Reading a minibinder interface with an SCP domain-containing protein

The target is an SCP domain-containing protein from a flowering plant (Mesangiospermae), possibly one domain of it: MPLHCILITLFISITTTTAHPPLSPLTPDNQTTYTVSKSLCWAWGCLSEPLEFLVDHNTVRASHWEPPLMWDSQLERYARWWAGQRKADCRLQHSFPEGGFQLGENVFWGGYGLDWTPTDAVRAWAGEGRYYTYATNACDEGRVCGHYTQIVWRNTRRIGCARVVCDGKRGVFITCNYYPPGNYIGQRPY

The starting minibinder is: METINVRLRKNNSIGDDGYAVYSVYLEKTDDGKPPISQQLPFRADPKDKAKIRRLIREAIDSL

The site consists mostly of target loops, around Leu92 to Gln102, Val144, and Asn183 to Ile185. The binder meets them mainly with three strands, the third running along much of the site. All structures and binding effects here are inferred by computation, not observed in experiments. Each variant makes one edit to the binder and is compared with the best design so far, called the reference.

Binder Ser37, in the third strand, rests against target Leu92. Which way does binding move with Ser37→Pro?

Result: Sharply downward in the prediction, and no reliable bound arrangement emerges. Proline lacks a backbone NH and restricts the chain, which may disturb the strand.

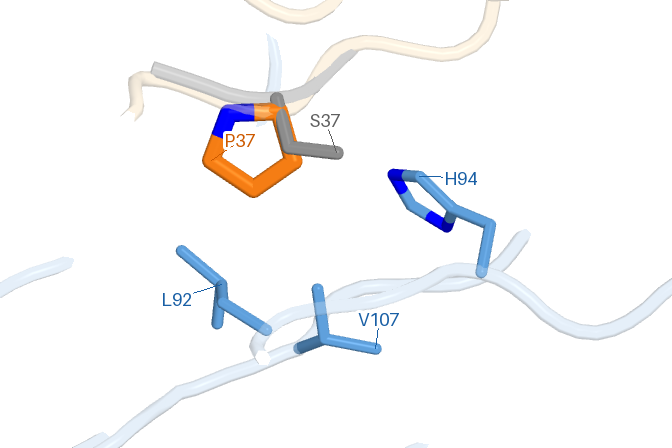
Ser37→Pro overlaid on the reference pose, with the old side chain gray, the new one orange, and target Leu92, His94 and Val107 blue. Throughout, dashed lines are the polar contacts of just the one model drawn; the discussion ignores those that don't recur across predictions.

Binder Gln39, on the same strand, touches target His94. Would Gln39→Leu outcompete the reference?

Result: Yes, it is predicted to, and it becomes the reference. Leucine keeps His94 and adds target Gly104 and Glu105. Elsewhere, binder Glu27 gains target Gln93 and a hydrogen bond to the His94 backbone, while binder Pro35 meets target Trp109. A nonpolar side chain may sit more snugly here and help its neighbours settle.

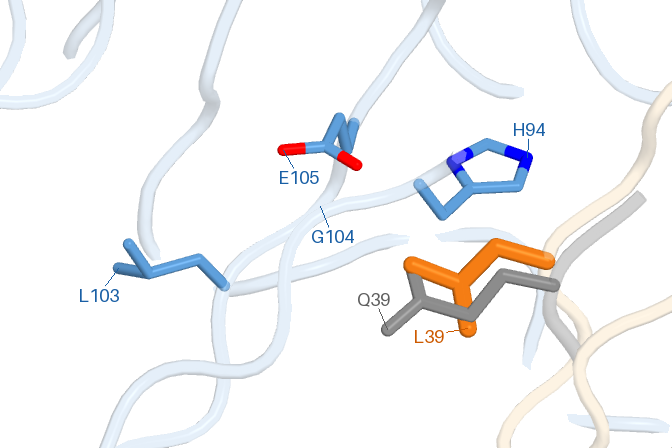
Gln39→Leu beside target His94, Gly104 and Glu105.

Next door, binder Gln38 touches target Val144 and hydrogen-bonds to the Gly146 backbone. Would Gln38→Leu be preferred for engaging the target?

Result: No, the reference is expected to bind better. Leucine contacts target Val144, Gly146 and His147, and its backbone bonds to His94. These gains apparently fail to repay the lost hydrogen bond to Gly146.

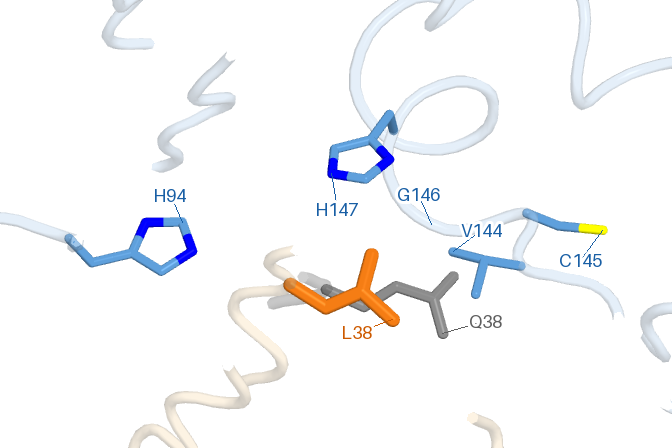
Gln38→Leu with target His94, Val144, Gly146 and His147.

Leu63, at the binder's C-terminus, only grazes target Val144. In which direction, if any, does Leu63→Ile shift binding?

Result: Upward: modelled binding improves, and the edit is carried forward. Isoleucine packs against Val144, perhaps because branching nearer the backbone fits that small hydrophobic surface better.

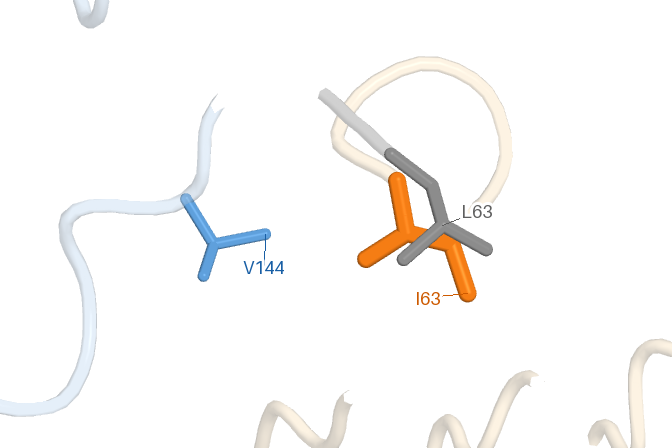
Leu63→Ile next to target Val144.

Binder Ser37 now lies against target Leu92 and His94, and hydrogen-bonds to His147 through both backbone and side chain. Would Ser37→Tyr win the target from the reference?

Result: No, it is predicted to lose by a wide margin, and cannot be placed on the target with confidence. The aromatic ring is probably too bulky for the space serine occupies.

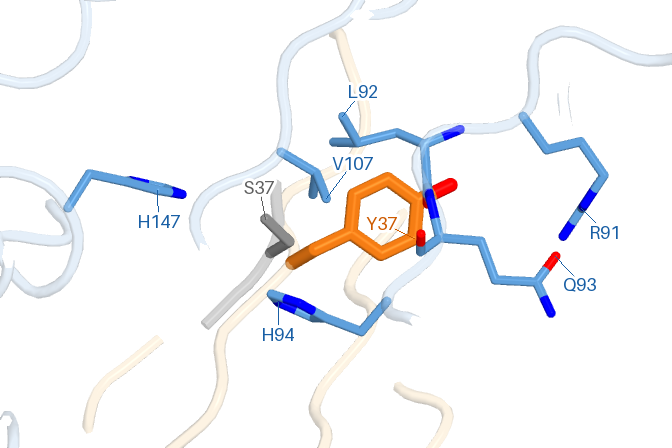
Ser37→Tyr laid onto the reference pose among target Leu92, His94, Val107 and His147.

Binder Arg9, in the first strand, contacts target Phe96 and Gly100 and hydrogen-bonds to the backbones of Pro97 and Phe101. Would Arg9→Ala be favored over the reference?

Result: No, the reference binds far better in the model. Alanine keeps no stable contact with the target. This loop seems to suit arginine's reach and its ability to donate hydrogen bonds to backbone carbonyls.

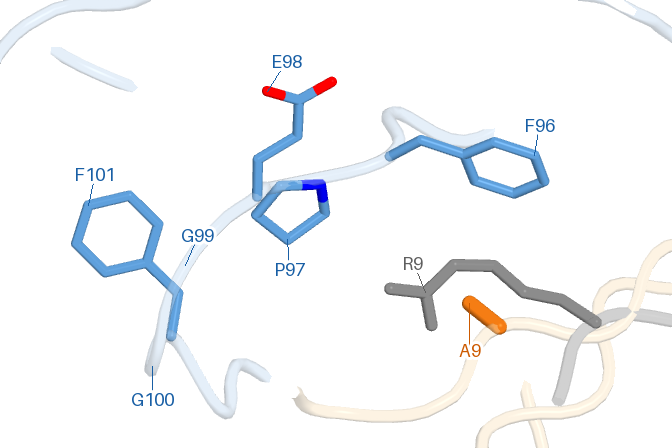
Arg9→Ala beside the target stretch from Phe96 to Phe101.

Binder Phe42, in the third strand, leans on target Ile185. Where does Phe42→Ser take binding?

Result: Steeply downward, by computation, with no dependable pose for the complex. Small, polar serine presumably cannot replace the ring's hydrophobic packing.

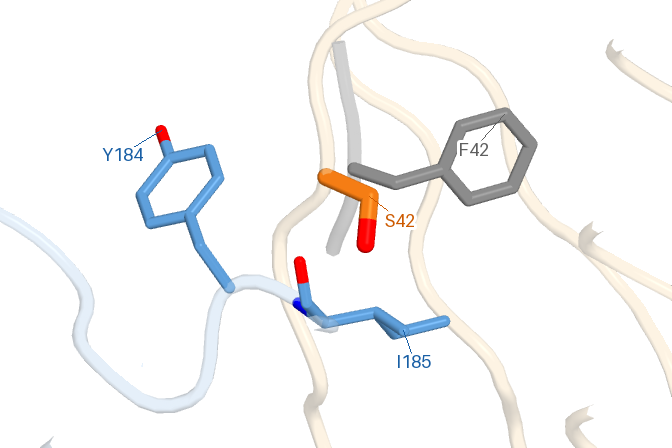
Phe42→Ser superimposed on the reference pose near target Tyr184 and Ile185.

Binder Val21, in the second strand, sits against target Gln102. Would Val21→Ser outcompete the reference?

Result: No, it is expected to lose. Serine only brushes Gln102, although the backbone of binder Tyr22 gains a bond to that residue. Binder Ser37 switches a hydrogen bond from target His147 to His94, binder Arg9 loses its bond to target Phe101, and binder Arg43 leaves target Tyr184. Valine's bulk may help seat the whole sheet.

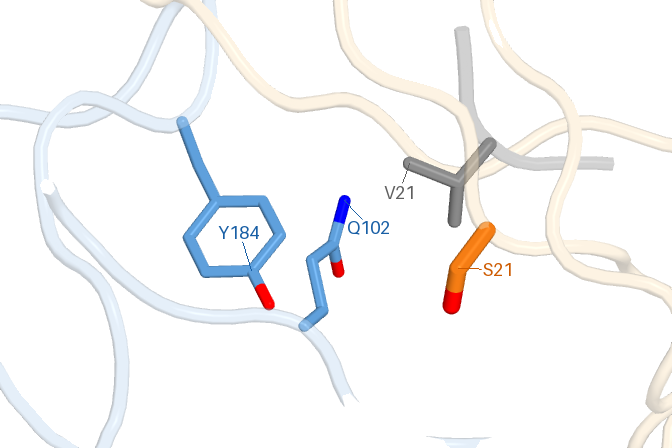
Val21→Ser with target Gln102 and Tyr184.

Binder Ser37 touches target Leu92 and His94 and offers its hydroxyl to His147. Would the target prefer Ser37→Ala?

Result: No, predicted binding is far better for the reference, and the variant finds no convincing placement. Since alanine adds no bulk and simply lacks the hydroxyl, that group's hydrogen bonding probably matters.

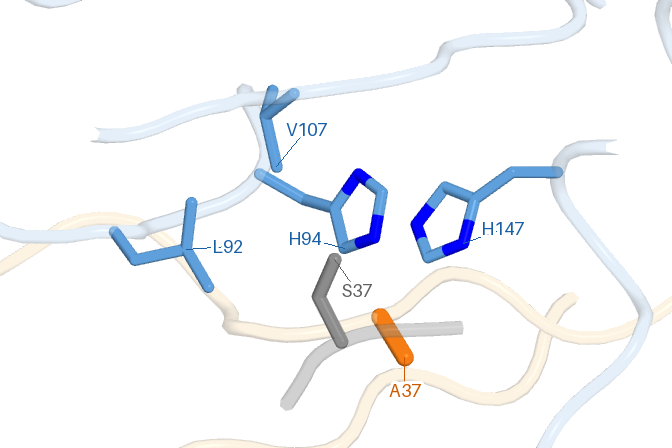
Ser37→Ala placed on the reference pose by target Leu92, His94, Val107 and His147.

Binder Leu40, in the third strand, presses against target Ile185. Which way does binding go with Leu40→His?

Result: Downward: computed binding deteriorates greatly. Histidine still touches Ile185 and even adds a hydrogen bond to the target Asn183 backbone, so the contacts alone do not explain the drop. Partly burying a polar ring may cost more than the bond returns.

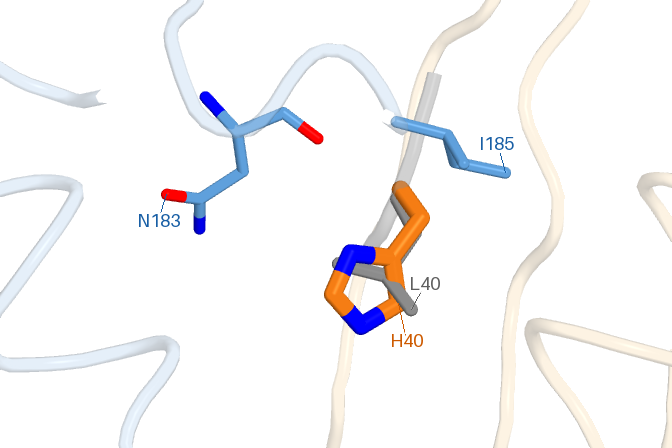
Leu40→His beside target Asn183 and Ile185.

Binder Arg7, in the first strand, lies against target Phe96 and hydrogen-bonds to the His94 backbone. Would Arg7→Gln beat the reference to the target?

Result: No, it is predicted to lose heavily. Glutamine drops that bond and scarcely reaches Phe96. Binder Arg9 loses its bond to target Phe101, and binder Glu27 loses target Gln93 and its bond to His94. New contacts from binder Tyr25 and Leu39, to target Ser95 and His94 respectively, do not compensate. Glutamine is probably too short to stand in for arginine.

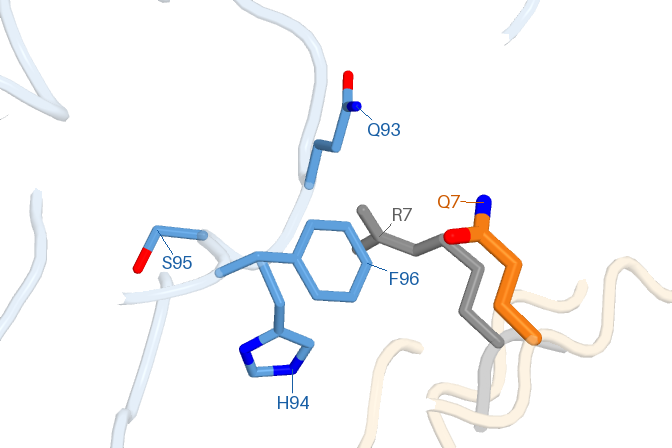
Arg7→Gln with target Gln93, His94, Ser95 and Phe96.

Binder Pro41, in the third strand, touches target Gly182, Asn183 and Tyr184, and pairs backbone to backbone with Ile185. Would Pro41→Met be preferred over the reference?

Result: Yes, it is modelled to bind far better, and it becomes the reference. Methionine trades Gly182 for target Gln102 and Pro181 and keeps the other contacts. Its backbone and that of binder Leu39 now bond to target Asn183. Binder Gln38 also gains packing against target Gly146, though binder Ile63 leaves target Val144. Replacing proline frees a backbone NH, which likely extends the pairing while the longer side chain covers more surface.

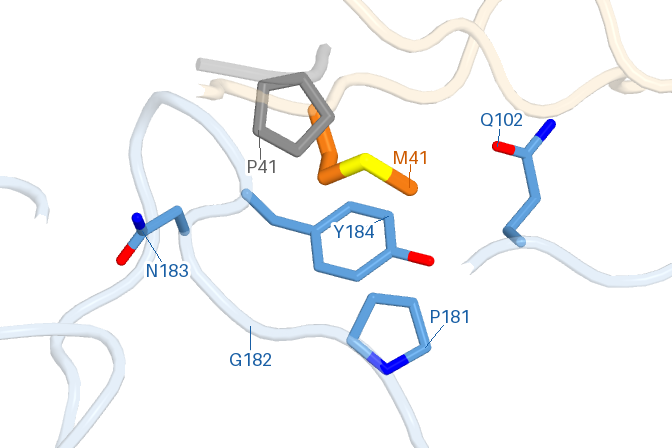
Pro41→Met among target Gln102, Pro181, Gly182, Asn183 and Tyr184.

Binder Leu39 now rests on target Gly104 and Glu105, with its backbone bonded to Asn183. Does Leu39→Met move binding in either direction?

Result: No clear change is predicted, so leucine stays. Methionine keeps Gly104 and the Asn183 bond but not Glu105, while the backbone of binder Gln38 gains a bond to target His94. Either nonpolar side chain appears adequate.

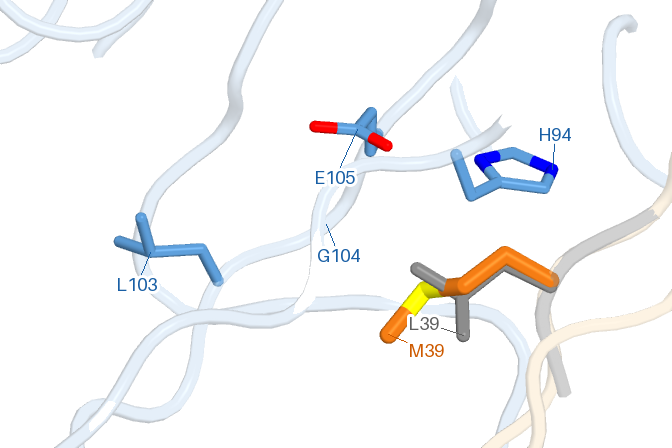
Leu39→Met near target His94, Gly104 and Glu105.

With Met41 in the binder, Ser37 still contacts target Leu92 and His94 and bonds to His147. Would Ser37→Ala outcompete this reference?

Result: No, it is expected to fall far behind, again without a trustworthy pose. The added backbone pairing apparently cannot make up for the missing hydroxyl.

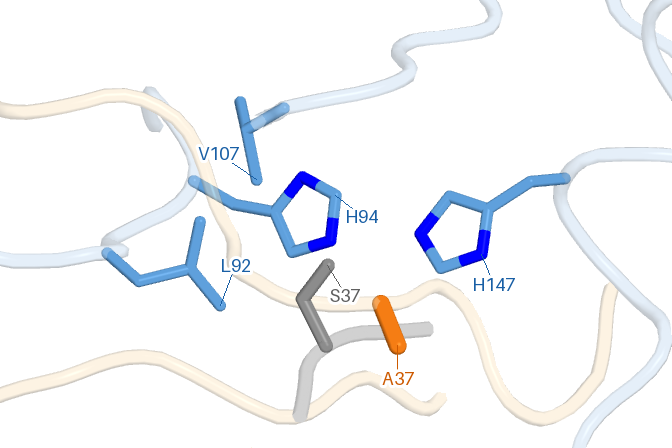
Ser37→Ala overlaid on the reference pose with target Leu92, His94, Val107 and His147.

Binder Glu2, early in the first strand, makes only glancing contact with target Ile6 and Leu7. Would Glu2→Leu be the preferred partner?

Result: No; neither is predicted to bind clearly better, and glutamate stays. Leucine forms no lasting target contact, suggesting that this position is too peripheral to exploit those hydrophobic residues.

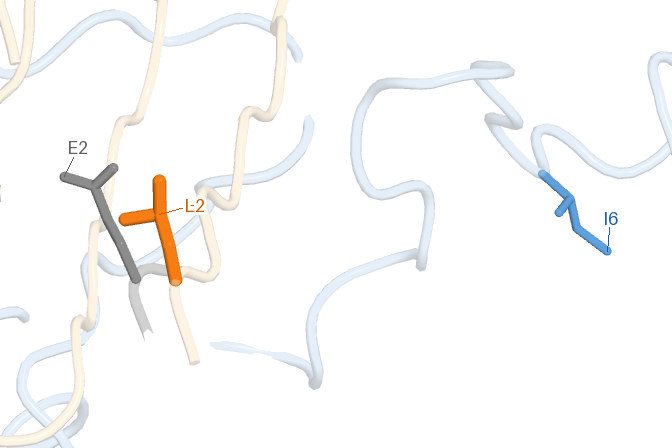
Glu2→Leu near target Ile6.

Binder Phe42 remains packed against target Ile185. In which direction does Phe42→Tyr send binding?

Result: Far downward in the model, so phenylalanine stays. Tyrosine still meets Ile185, and the only contact lost is packing between binder Glu27 and target His94, which hardly explains so large a drop. The added hydroxyl may be poorly tolerated in nonpolar surroundings.

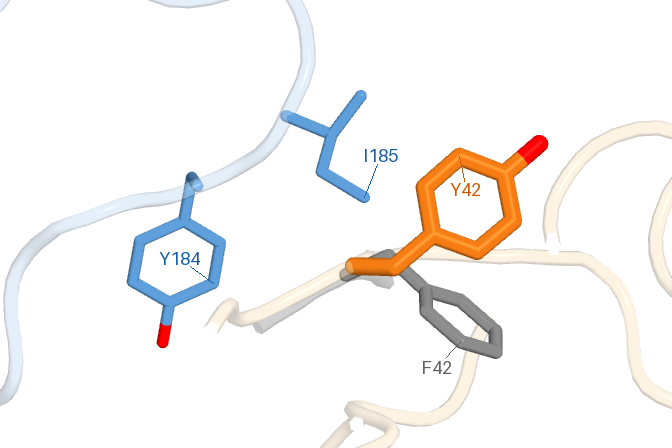
Phe42→Tyr beside target Tyr184 and Ile185.

The best design of the series carries Gln39→Leu, Leu63→Ile and Pro41→Met, and is predicted to bind far better than the start, with a confidently modelled interface.

Its sequence is: METINVRLRKNNSIGDDGYAVYSVYLEKTDDGKPPISQLLMFRADPKDKAKIRRLIREAIDSI

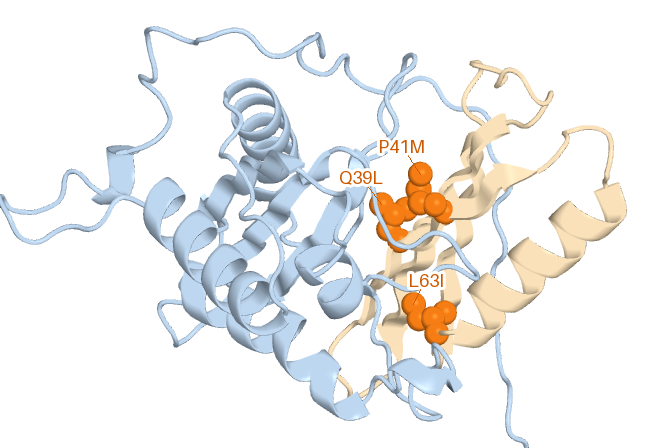
The final complex, with the target pale blue, the binder pale orange, and the side chains that differ from the start as orange spheres.

What, then, does this target want from a binder? The predictions favor a third strand that pairs with the backbone of target Asn183 and Ile185 and carries nonpolar side chains: leucine or methionine at binder position 39, leucine at 40, methionine at 41 and phenylalanine at 42. Earlier in that strand they favor polar groups, with Ser37 bonding to target His147 and binder Gln38 to the target Gly146 backbone.

On the other strands, they favor arginines at binder positions 7 and 9 to reach the target loop around Phe96, and valine at 21 against target Gln102. Isoleucine is favored over leucine at binder position 63, though its target contact is absent from the final model, and position 2 appears tolerant.

The predictions argue against proline, tyrosine or alanine at binder position 37, leucine at 38, proline at 41, shorter replacements for the two arginines, and added polarity at 21, 40 or 42.